Researcher: A tyrosine near the start of the target's chain stands out, with neighbouring binder helices both resting against it. It belongs to a DinB superfamily protein from Flavobacteriales, possibly a single domain of it.

The target sequence is MRKEDLSKTEFNPYYQTYIDKSGDLTLHSGLKINGDKTIAFLESIPEEKLEYRYVEGKWTIKEIILHLIDTERIFAYRALCIARHDQSVFPGFDQDEYVVQSNANQRHIDSLIDEYKAVRHSTIILFGSMLSTDLCRIGTASESDISPRAIAFITIGHENHHCDIIKERYL

The starting design, an 82-residue minibinder, is MFDLDDENPSEETLREEAAYFGRILAAYAASRSDDPPPVPSFDDAAELDQFIKKAQAGTLTPEQRKRFRRLQRRIARRMARR

Computed backbone of the complex, before any changes:
């Protein structure tokens, strides 16, 4: 499955920008290859930059990494539930409060990268277990229709977006 | 400014709020993402868009009105930090 297979009814238009940033790989290859690229990038970040804020009120790089981890866990949970025919409505989450409550800056970078690896590995296995019919199933998150396959491409594009912000504004 | 502690606003108030938050959402869509930090977040932007549409159509349920209020307070708090 590729991002071009998505119908406009499988995701809210406000996710389109992230789907556009997901690259040209298939769903399963994209999760693995983009995950490996992200890990290599995070490992390359100079130690002195990890707690830098380029403007007051912006996140540090550690906080951005934590946000990626939290967002992927939440999105993978939505994908799991939709694939299981769970008819729950999944609300949006308060990402700013999650970052505030995370204590990300008190964590060592190796611990954050290890958590990213563990979460991505779980995501890869979860999506690898889904049938094509599961991947195309429609559920509701943030008051909008969404499919597990749309979630996969949003996850890839979202991390690429934040890695680009780190490169542009922090480094 | 709207009374964001009122959990049972009139339909007319909800439409006025939808117009106001619609302008905030349009400013979000016009900005480069995350510079300054997005208000709302992309996940909140999706939820806000749907609540705006439902408020304009008069189709918000009581539970959706409570969630719309909570979302409005989160956005207002984030705007005040900027």
């Amino acid at each position: 499955m590729r991002k071009e297979d998505l119908s406009k009814t499988e995701f809210n238009p406000y996710y389109q920008t992230y789907i556009d940033k997901s690259g040209d790989l298939t769903l399963h290859s994209g999760l693995k290859i983009n995950g490996d690229k992200t890990i290599a990038f995070l490992e390359s970040i100079p130690e002195e930059k990890l707690e830098y804020r380029y403007v007051e009120g912006k996140w540090t790089i550690k906080e951005i990494i934590l946000h990626l981890i939290d967002t992927e866990r939440i999105f993978a949970y939505r994908a799991l539930c939709i694939a299981r025919h769970d008819q729950s409505v999944f609300p949006g989450f308060d990402q700013d409060e999650y970052v505030v409550q995370s204590n990300a800056n008190q964590r060592h970078i190796d611990s954050l990268i290890d958590e990213y690896k563990a979460v991505r590995h779980s995501t890869i296995i979860l999506f690898g277990s889904m049938l094509s019919t599961d991947l195309c199933r429609i559920g509701t998150a943030s008051e909008s229709d969404i499919s597990p396959r749309a979630i996969a491409f949003i996850t890839i594009g979202h991390e690429n977006h934040h890695c680009d912000i780190i490169k542009e504004r922090y480094l | 400014m709207f009374d964001l502690d009122d959990e049972n606003p009139s339909e007319e108030t909800l439409r006025e709020e939808a117009a106001y938050f619609g302008r905030i959402l349009a400013a979000y869509a016009a900005s480069r993402s995350d510079d300054p930090p997005p208000v709302p977040s992309f996940d909140d932007a999706a939820e806000l868009d749907q609540f705006i549409k439902k408020a304009q159509a008069g189709t918000l349920t009581p539970e959706q009105r409570k969630r719309f209020r909570r979302l409005q307070r989160r956005i207002a708090r984030r705007m005040a930090r900027r």

How is the site laid out?

Modeller: That tyrosine is target Y14, met by the binder's first and second helices. Beside it, binder F42 sits in an aromatic pocket. The loop between those helices runs past target K58 and R169, while the third helix faces the acidic target residues E143, D94 and D96. All structures and outcomes here are computed, with no laboratory measurement behind them. Each step makes one substitution in the baseline, the best design so far, and is compared with it.

Researcher: What does R67E do in the binder's third helix?

Modeller: It is predicted to diminish binding. R67 forms a salt bridge with target E143, and with glutamate there the complex has no reliable modelled arrangement. Bringing two negative charges together is a plausible cause, so arginine stays.

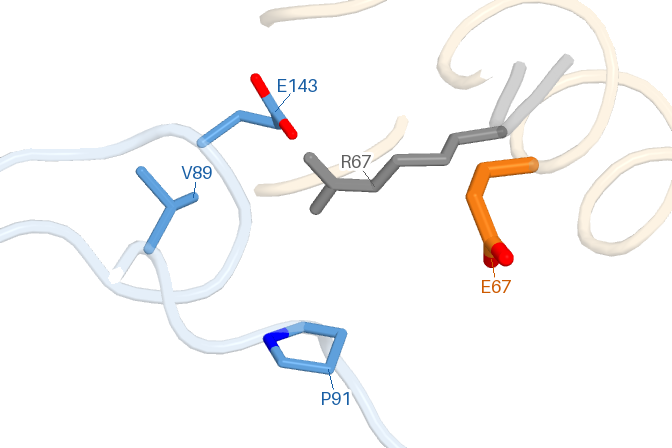
R67E near target V89, P91 and E143, with the old side chain gray, the new one orange and the target's residues blue. Only one of the repeated predictions is pictured each time, with dashes for its possible hydrogen bonds; only those that persist from model to model count as bonds in the text.

Researcher: And R67I, which leaves that position uncharged?

Modeller: Predicted affinity is lower here too, and the binder's placement is again uncertain. Isoleucine cannot repel target E143, so the shared problem is more likely the loss of arginine's long reach and positive charge.

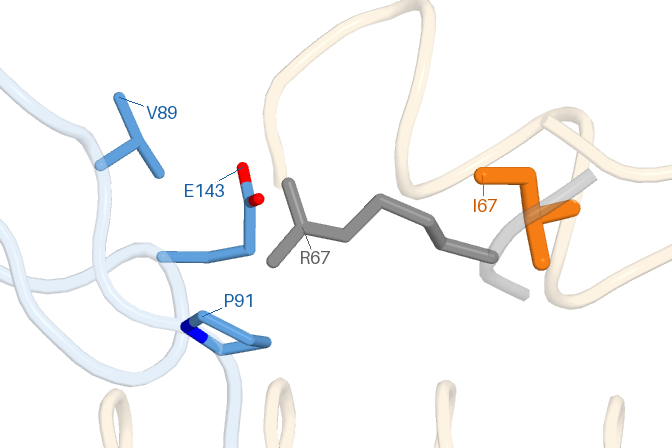
R67I, laid onto the earlier design's pose, near target V89, P91 and E143.

Researcher: What about P37N, in the loop after the binder's first helix?

Modeller: Computed binding goes up sharply. Proline only rests against target K58. Asparagine keeps that contact, adds one with W59, and hydrogen-bonds to the target backbone at G57 and W59. Binder P36 also settles against target Y54. The gain probably comes from an amide that can donate and accept hydrogen bonds, perhaps helped by a less constrained backbone. P37N joins the baseline.

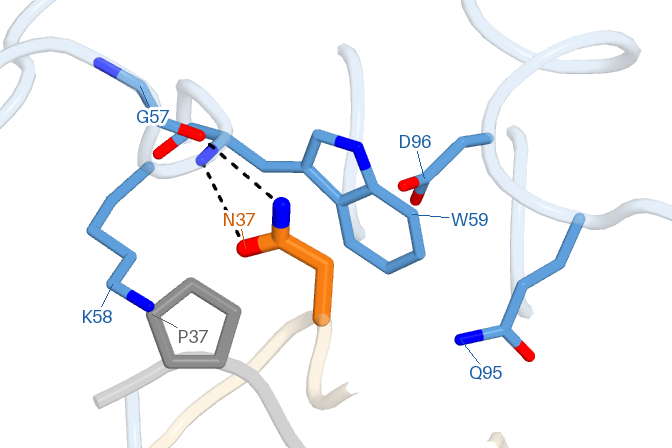
P37N beside target G57, K58, W59, Q95 and D96.

Researcher: How does D34I fare, earlier in the same loop?

Modeller: It is predicted to be neutral. In the baseline, D34 lies against target R169 and forms a salt bridge with it. Isoleucine has a backbone hydrogen bond to R169 instead, while binder R32 reaches target T17 and binder F42 reaches target T71. Either these offset the loss or the salt bridge is worth little. D34 remains.

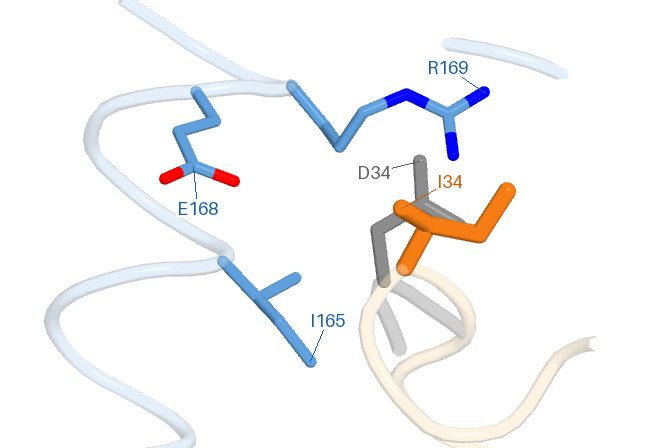
D34I next to target I165, E168 and R169.

Researcher: What happens with Y28F in the binder's first helix?

Modeller: Predicted affinity is much lower. Both rings lie against target Y14, so the local contact does not explain it. However, binder F42 loses its contacts with target Y15, F75 and H158. The tyrosine's hydroxyl may help hold the binder in a position that seats F42 properly.

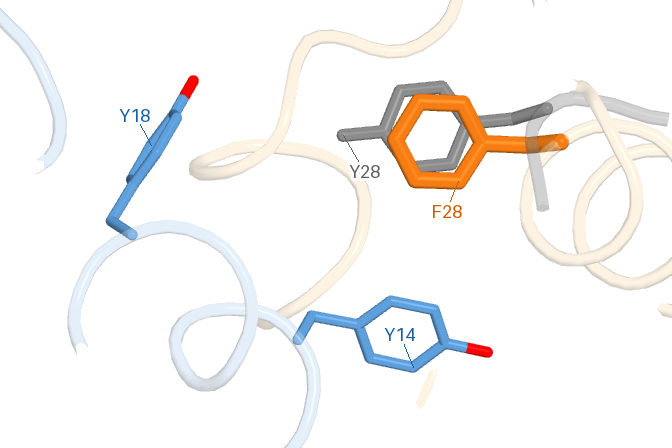
Y28F with target Y14 and Y18.

Researcher: And F42N, at the start of the second helix?

Modeller: That is predicted to be strongly deleterious. F42 nestles among target Y15, Y18, F75, I154 and H158, whereas the asparagine variant cannot be placed on the target with confidence. A small polar amide presumably leaves this largely aromatic pocket underfilled and pays a price for being shielded from water.

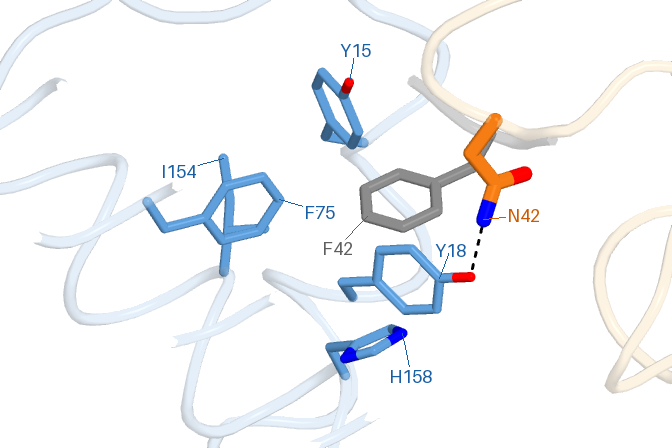
F42N amid target Y15, Y18, F75, I154 and H158.

Researcher: What does its neighbour D43N give?

Modeller: Computed binding goes down steeply. D43 forms a salt bridge with target R78, hydrogen-bonds to Y15 and S142, and touches F75. Asparagine gives these up, contacting target F93 and hydrogen-bonding to Q95 instead. The binder loop also shifts, breaking the salt bridges from D34 to target R169 and D35 to target K58. Since the two side chains are nearly the same shape, the negative charge is probably what holds this position in place.

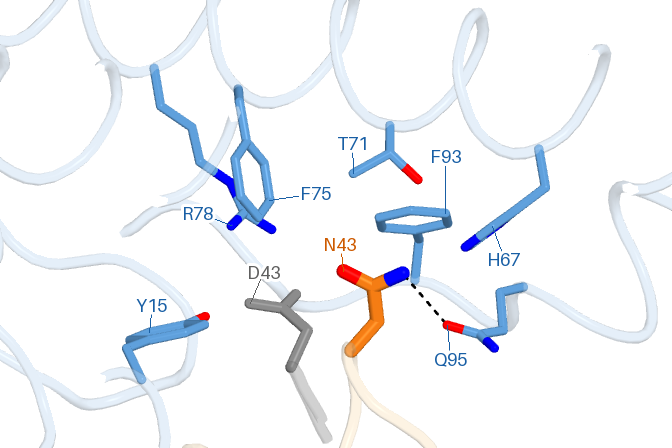
D43N among target Y15, F75, R78, F93 and Q95.

Researcher: How about R74H in the third helix?

Modeller: The substitution is predicted to diminish binding. Arginine stretches across target F93 and D94, but histidine touches only D94. Being shorter and mostly uncharged, it likely suits this acidic loop less well.

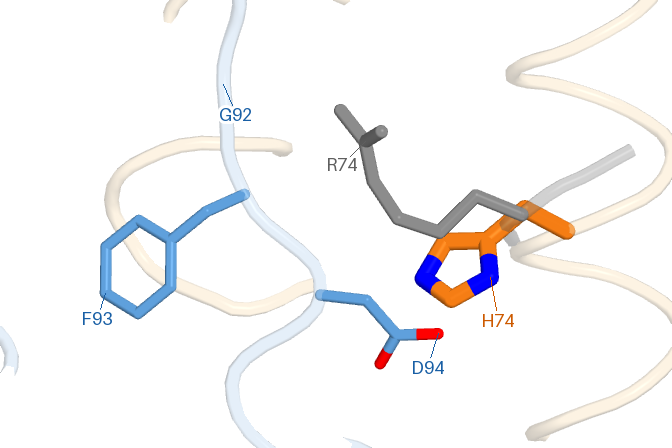
R74H facing target G92, F93 and D94.

Researcher: And R82Y, at the binder's C-terminus?

Modeller: Computed binding is essentially unchanged. R82 sits near target K58, positive beside positive. Tyrosine removes that pairing and hydrogen-bonds to K58 and the backbone of G57. This looks favourable, but contacts made by an exposed, probably mobile chain end may count for little. The baseline keeps R82.

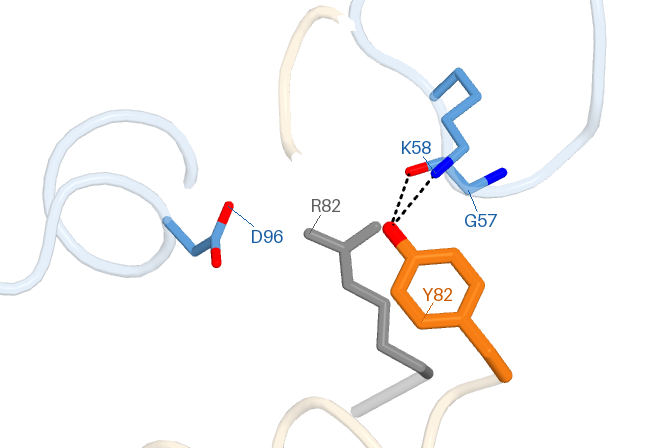
R82Y near target G57, K58 and D96.

Researcher: Back in the binder's loop, what does N37L do?

Modeller: It is predicted to diminish binding greatly. Leucine still leans on target K58 and W59, but the hydrogen bonds to the backbone of G57 and W59 disappear. Binder P36 also comes away from target Y54 and I64. Leucine, like the original proline, has no polar side-chain group, which suggests that filling the space is not enough here.

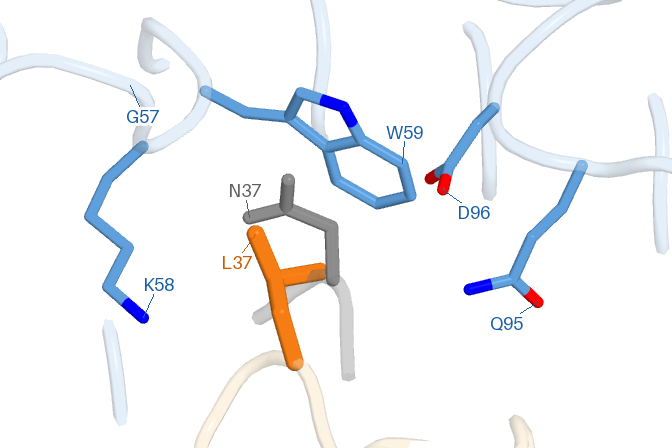
N37L beside target G57, K58, W59, Q95 and D96.

Researcher: What about E47M in the second helix?

Modeller: It is predicted to boost binding. E47 touches target S142, with its negative charge close to that of E143. Methionine lies against both, and its flexible, uncharged chain plausibly preserves the fit without the repulsion. The binder loop rearranges as well: P36 gains target W59, and N37 trades its hydrogen bonds to the target backbone for ones to Q95 and D96. The benefit may therefore not be wholly local. E47M is carried forward alongside P37N.

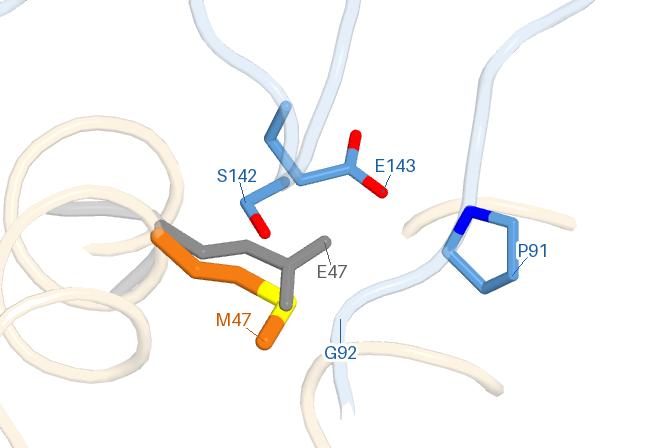
E47M by target P91, G92, S142 and E143.

Researcher: How does Q64F turn out in the third helix?

Modeller: Predicted affinity is lower. Q64 only grazes target E143 in the current baseline, and phenylalanine makes fuller contact with it. New hydrogen bonds appear elsewhere, including binder Y28 to target Y18, but binder N37 loses those to target Q95 and D96, and P36 leaves target W59. Those losses may outweigh the gains, and a nonpolar ring is an indifferent partner for a carboxylate.

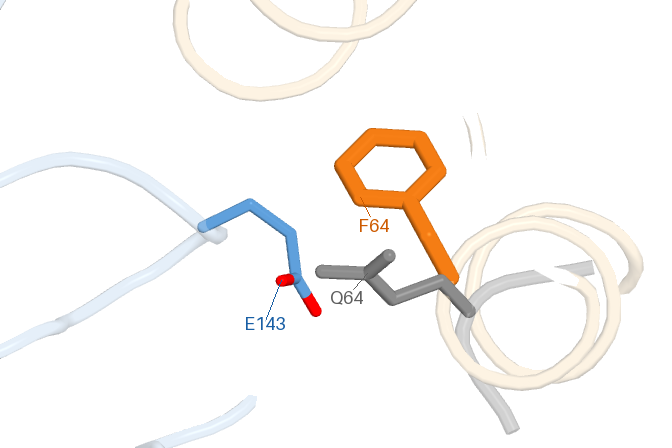
Q64F next to target E143.

Researcher: What does F42Y do?

Modeller: It is predicted to be deleterious, though less so than asparagine was. Tyrosine keeps the contacts with target Y15, Y18, F75 and H158 but loses T71, and a new salt bridge from binder R77 to target D94 does not make up the difference. Together, the two variants suggest that the pocket favours an aromatic ring and accommodates polar groups poorly.

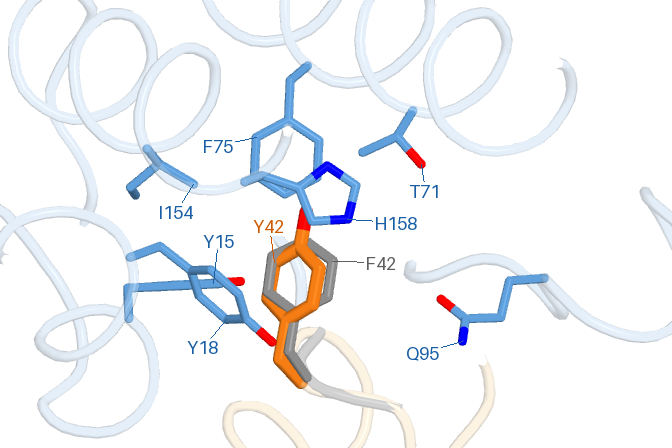
F42Y amid target Y15, Y18, T71, F75 and H158.

Researcher: And K54M, further along the second helix?

Modeller: Computed binding goes down. Lysine and methionine both only brush target E143, so the contacts offer no clear reason. Lysine's positive charge could be attracting that glutamate from a distance.

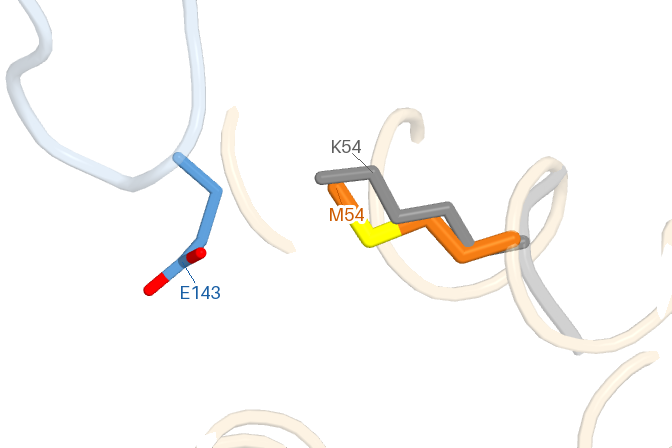
K54M near target E143.

Researcher: What comes of S41E, just before that helix?

Modeller: Predicted affinity is far lower. Serine rests against target Q95. Glutamate keeps that contact and adds a hydrogen bond, but it also brings a negative charge close to target D96. Meanwhile, binder D34 loses target R169 and binder P36 loses target W59. Repulsion and extra bulk probably unsettle the loop by more than the new bond can repay.

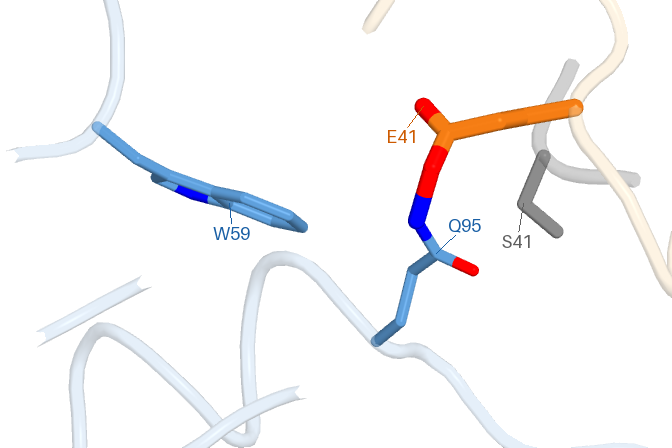
S41E with target W59 and Q95.

Researcher: How does N37D compare with the baseline?

Modeller: It is predicted to be highly deleterious. Asparagine now touches target W59 and hydrogen-bonds to Q95 and D96. Aspartate swaps all of this for a salt bridge with target K58, while binder D35 loses its own bridge to K58 and D34 loses target R169. Aspartate cannot donate a side-chain hydrogen bond and would repel D96. Taken with proline and leucine, this points to a preference for a neutral hydrogen-bond donor.

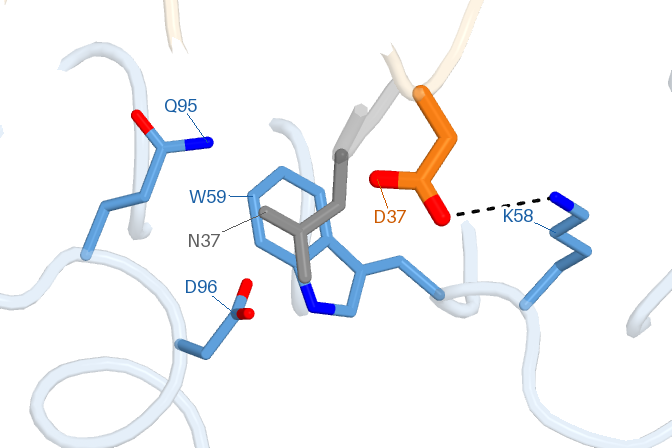
N37D beside target K58, W59, Q95 and D96.

Researcher: What about A45G in the second helix?

Modeller: Computed binding goes down by a large margin. Alanine's methyl group sits against target Y14, which glycine hardly reaches. The backbone of binder P40 and S41 hydrogen-bonds to Y14 instead, and the salt bridges of binder D34 and D35 are lost. Glycine likely both removes a snug contact and loosens the helix that carries F42 and D43.

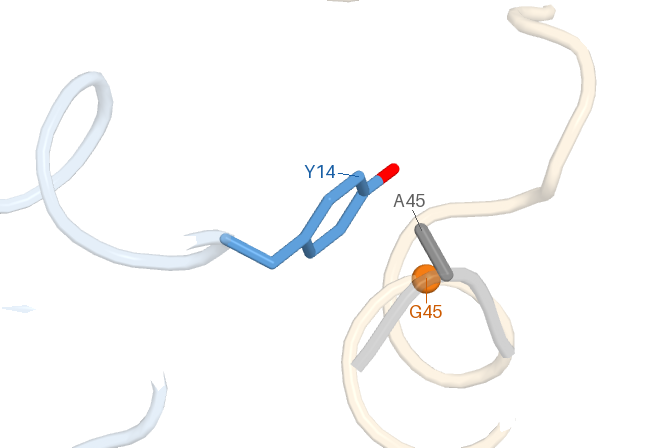
A45G against target Y14.

Researcher: And A29Q in the first helix?

Modeller: Predicted affinity is markedly lower. Neither side chain has more than a glancing contact with target Y14, so the cause is not evident locally. Binder R32 gains a hydrogen bond to target T17, but binder P36 pulls away from target W59 and I64. The larger glutamine may displace the loop that follows this helix.

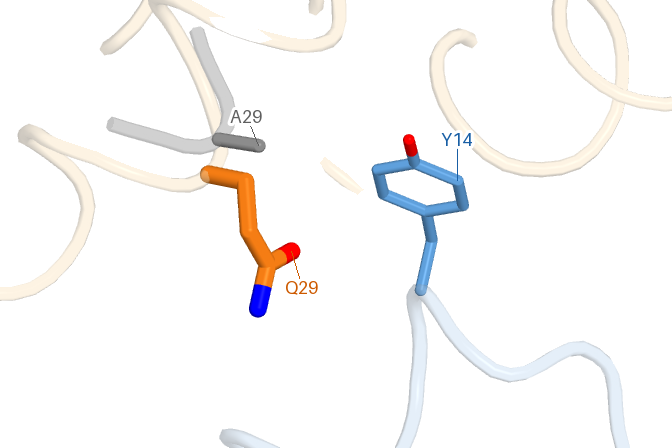
A29Q near target Y14.

Researcher: Which design comes out best overall?

Modeller: The one carrying P37N and E47M. Its predicted affinity is far higher than that of the starting design, and its interface is modelled with confidence.

Its sequence is MFDLDDENPSEETLREEAAYFGRILAAYAASRSDDPNPVPSFDDAAMLDQFIKKAQAGTLTPEQRKRFRRLQRRIARRMARR

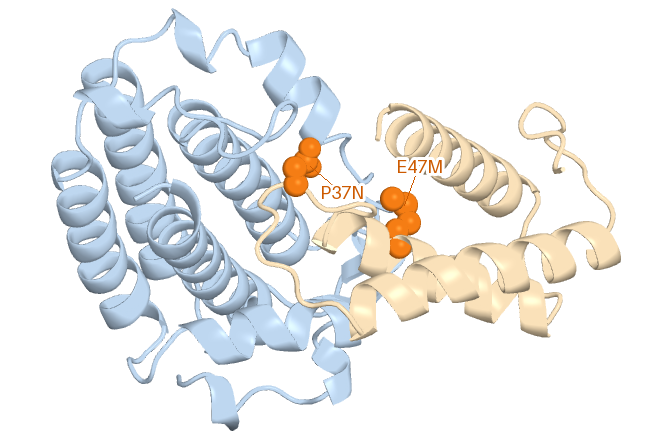
The whole final complex, with the target pale blue, the binder pale orange and the side chains that differ from the start as orange spheres.

Researcher: So what does this target want from a binder?

Modeller: The predictions favour phenylalanine at binder position 42, filling the pocket of target Y15, Y18, T71, F75 and H158, with aspartate at 43 to pair with target R78. Around target Y14, they favour tyrosine at binder position 28 and alanine at 29 and 45. In the binder's loop, they favour asparagine at 37, hydrogen-bonding near target W59, Q95 and D96, and a small, uncharged serine at 41. For the target's acidic loops, they favour binder R67 and K54 near E143, binder R74 near D94, and an uncharged methionine at 47. Binder positions 34 and 82 look more tolerant, though each rests on a single substitution.

The predictions argue against acidic side chains close to target E143 or D96, polar groups in the aromatic pocket, glycine at binder position 45 and a bulky ring at 64. They also discourage judging a substitution by its own new contacts, since several variants with lower predicted affinity gain one while the binder's loop loses its hold elsewhere.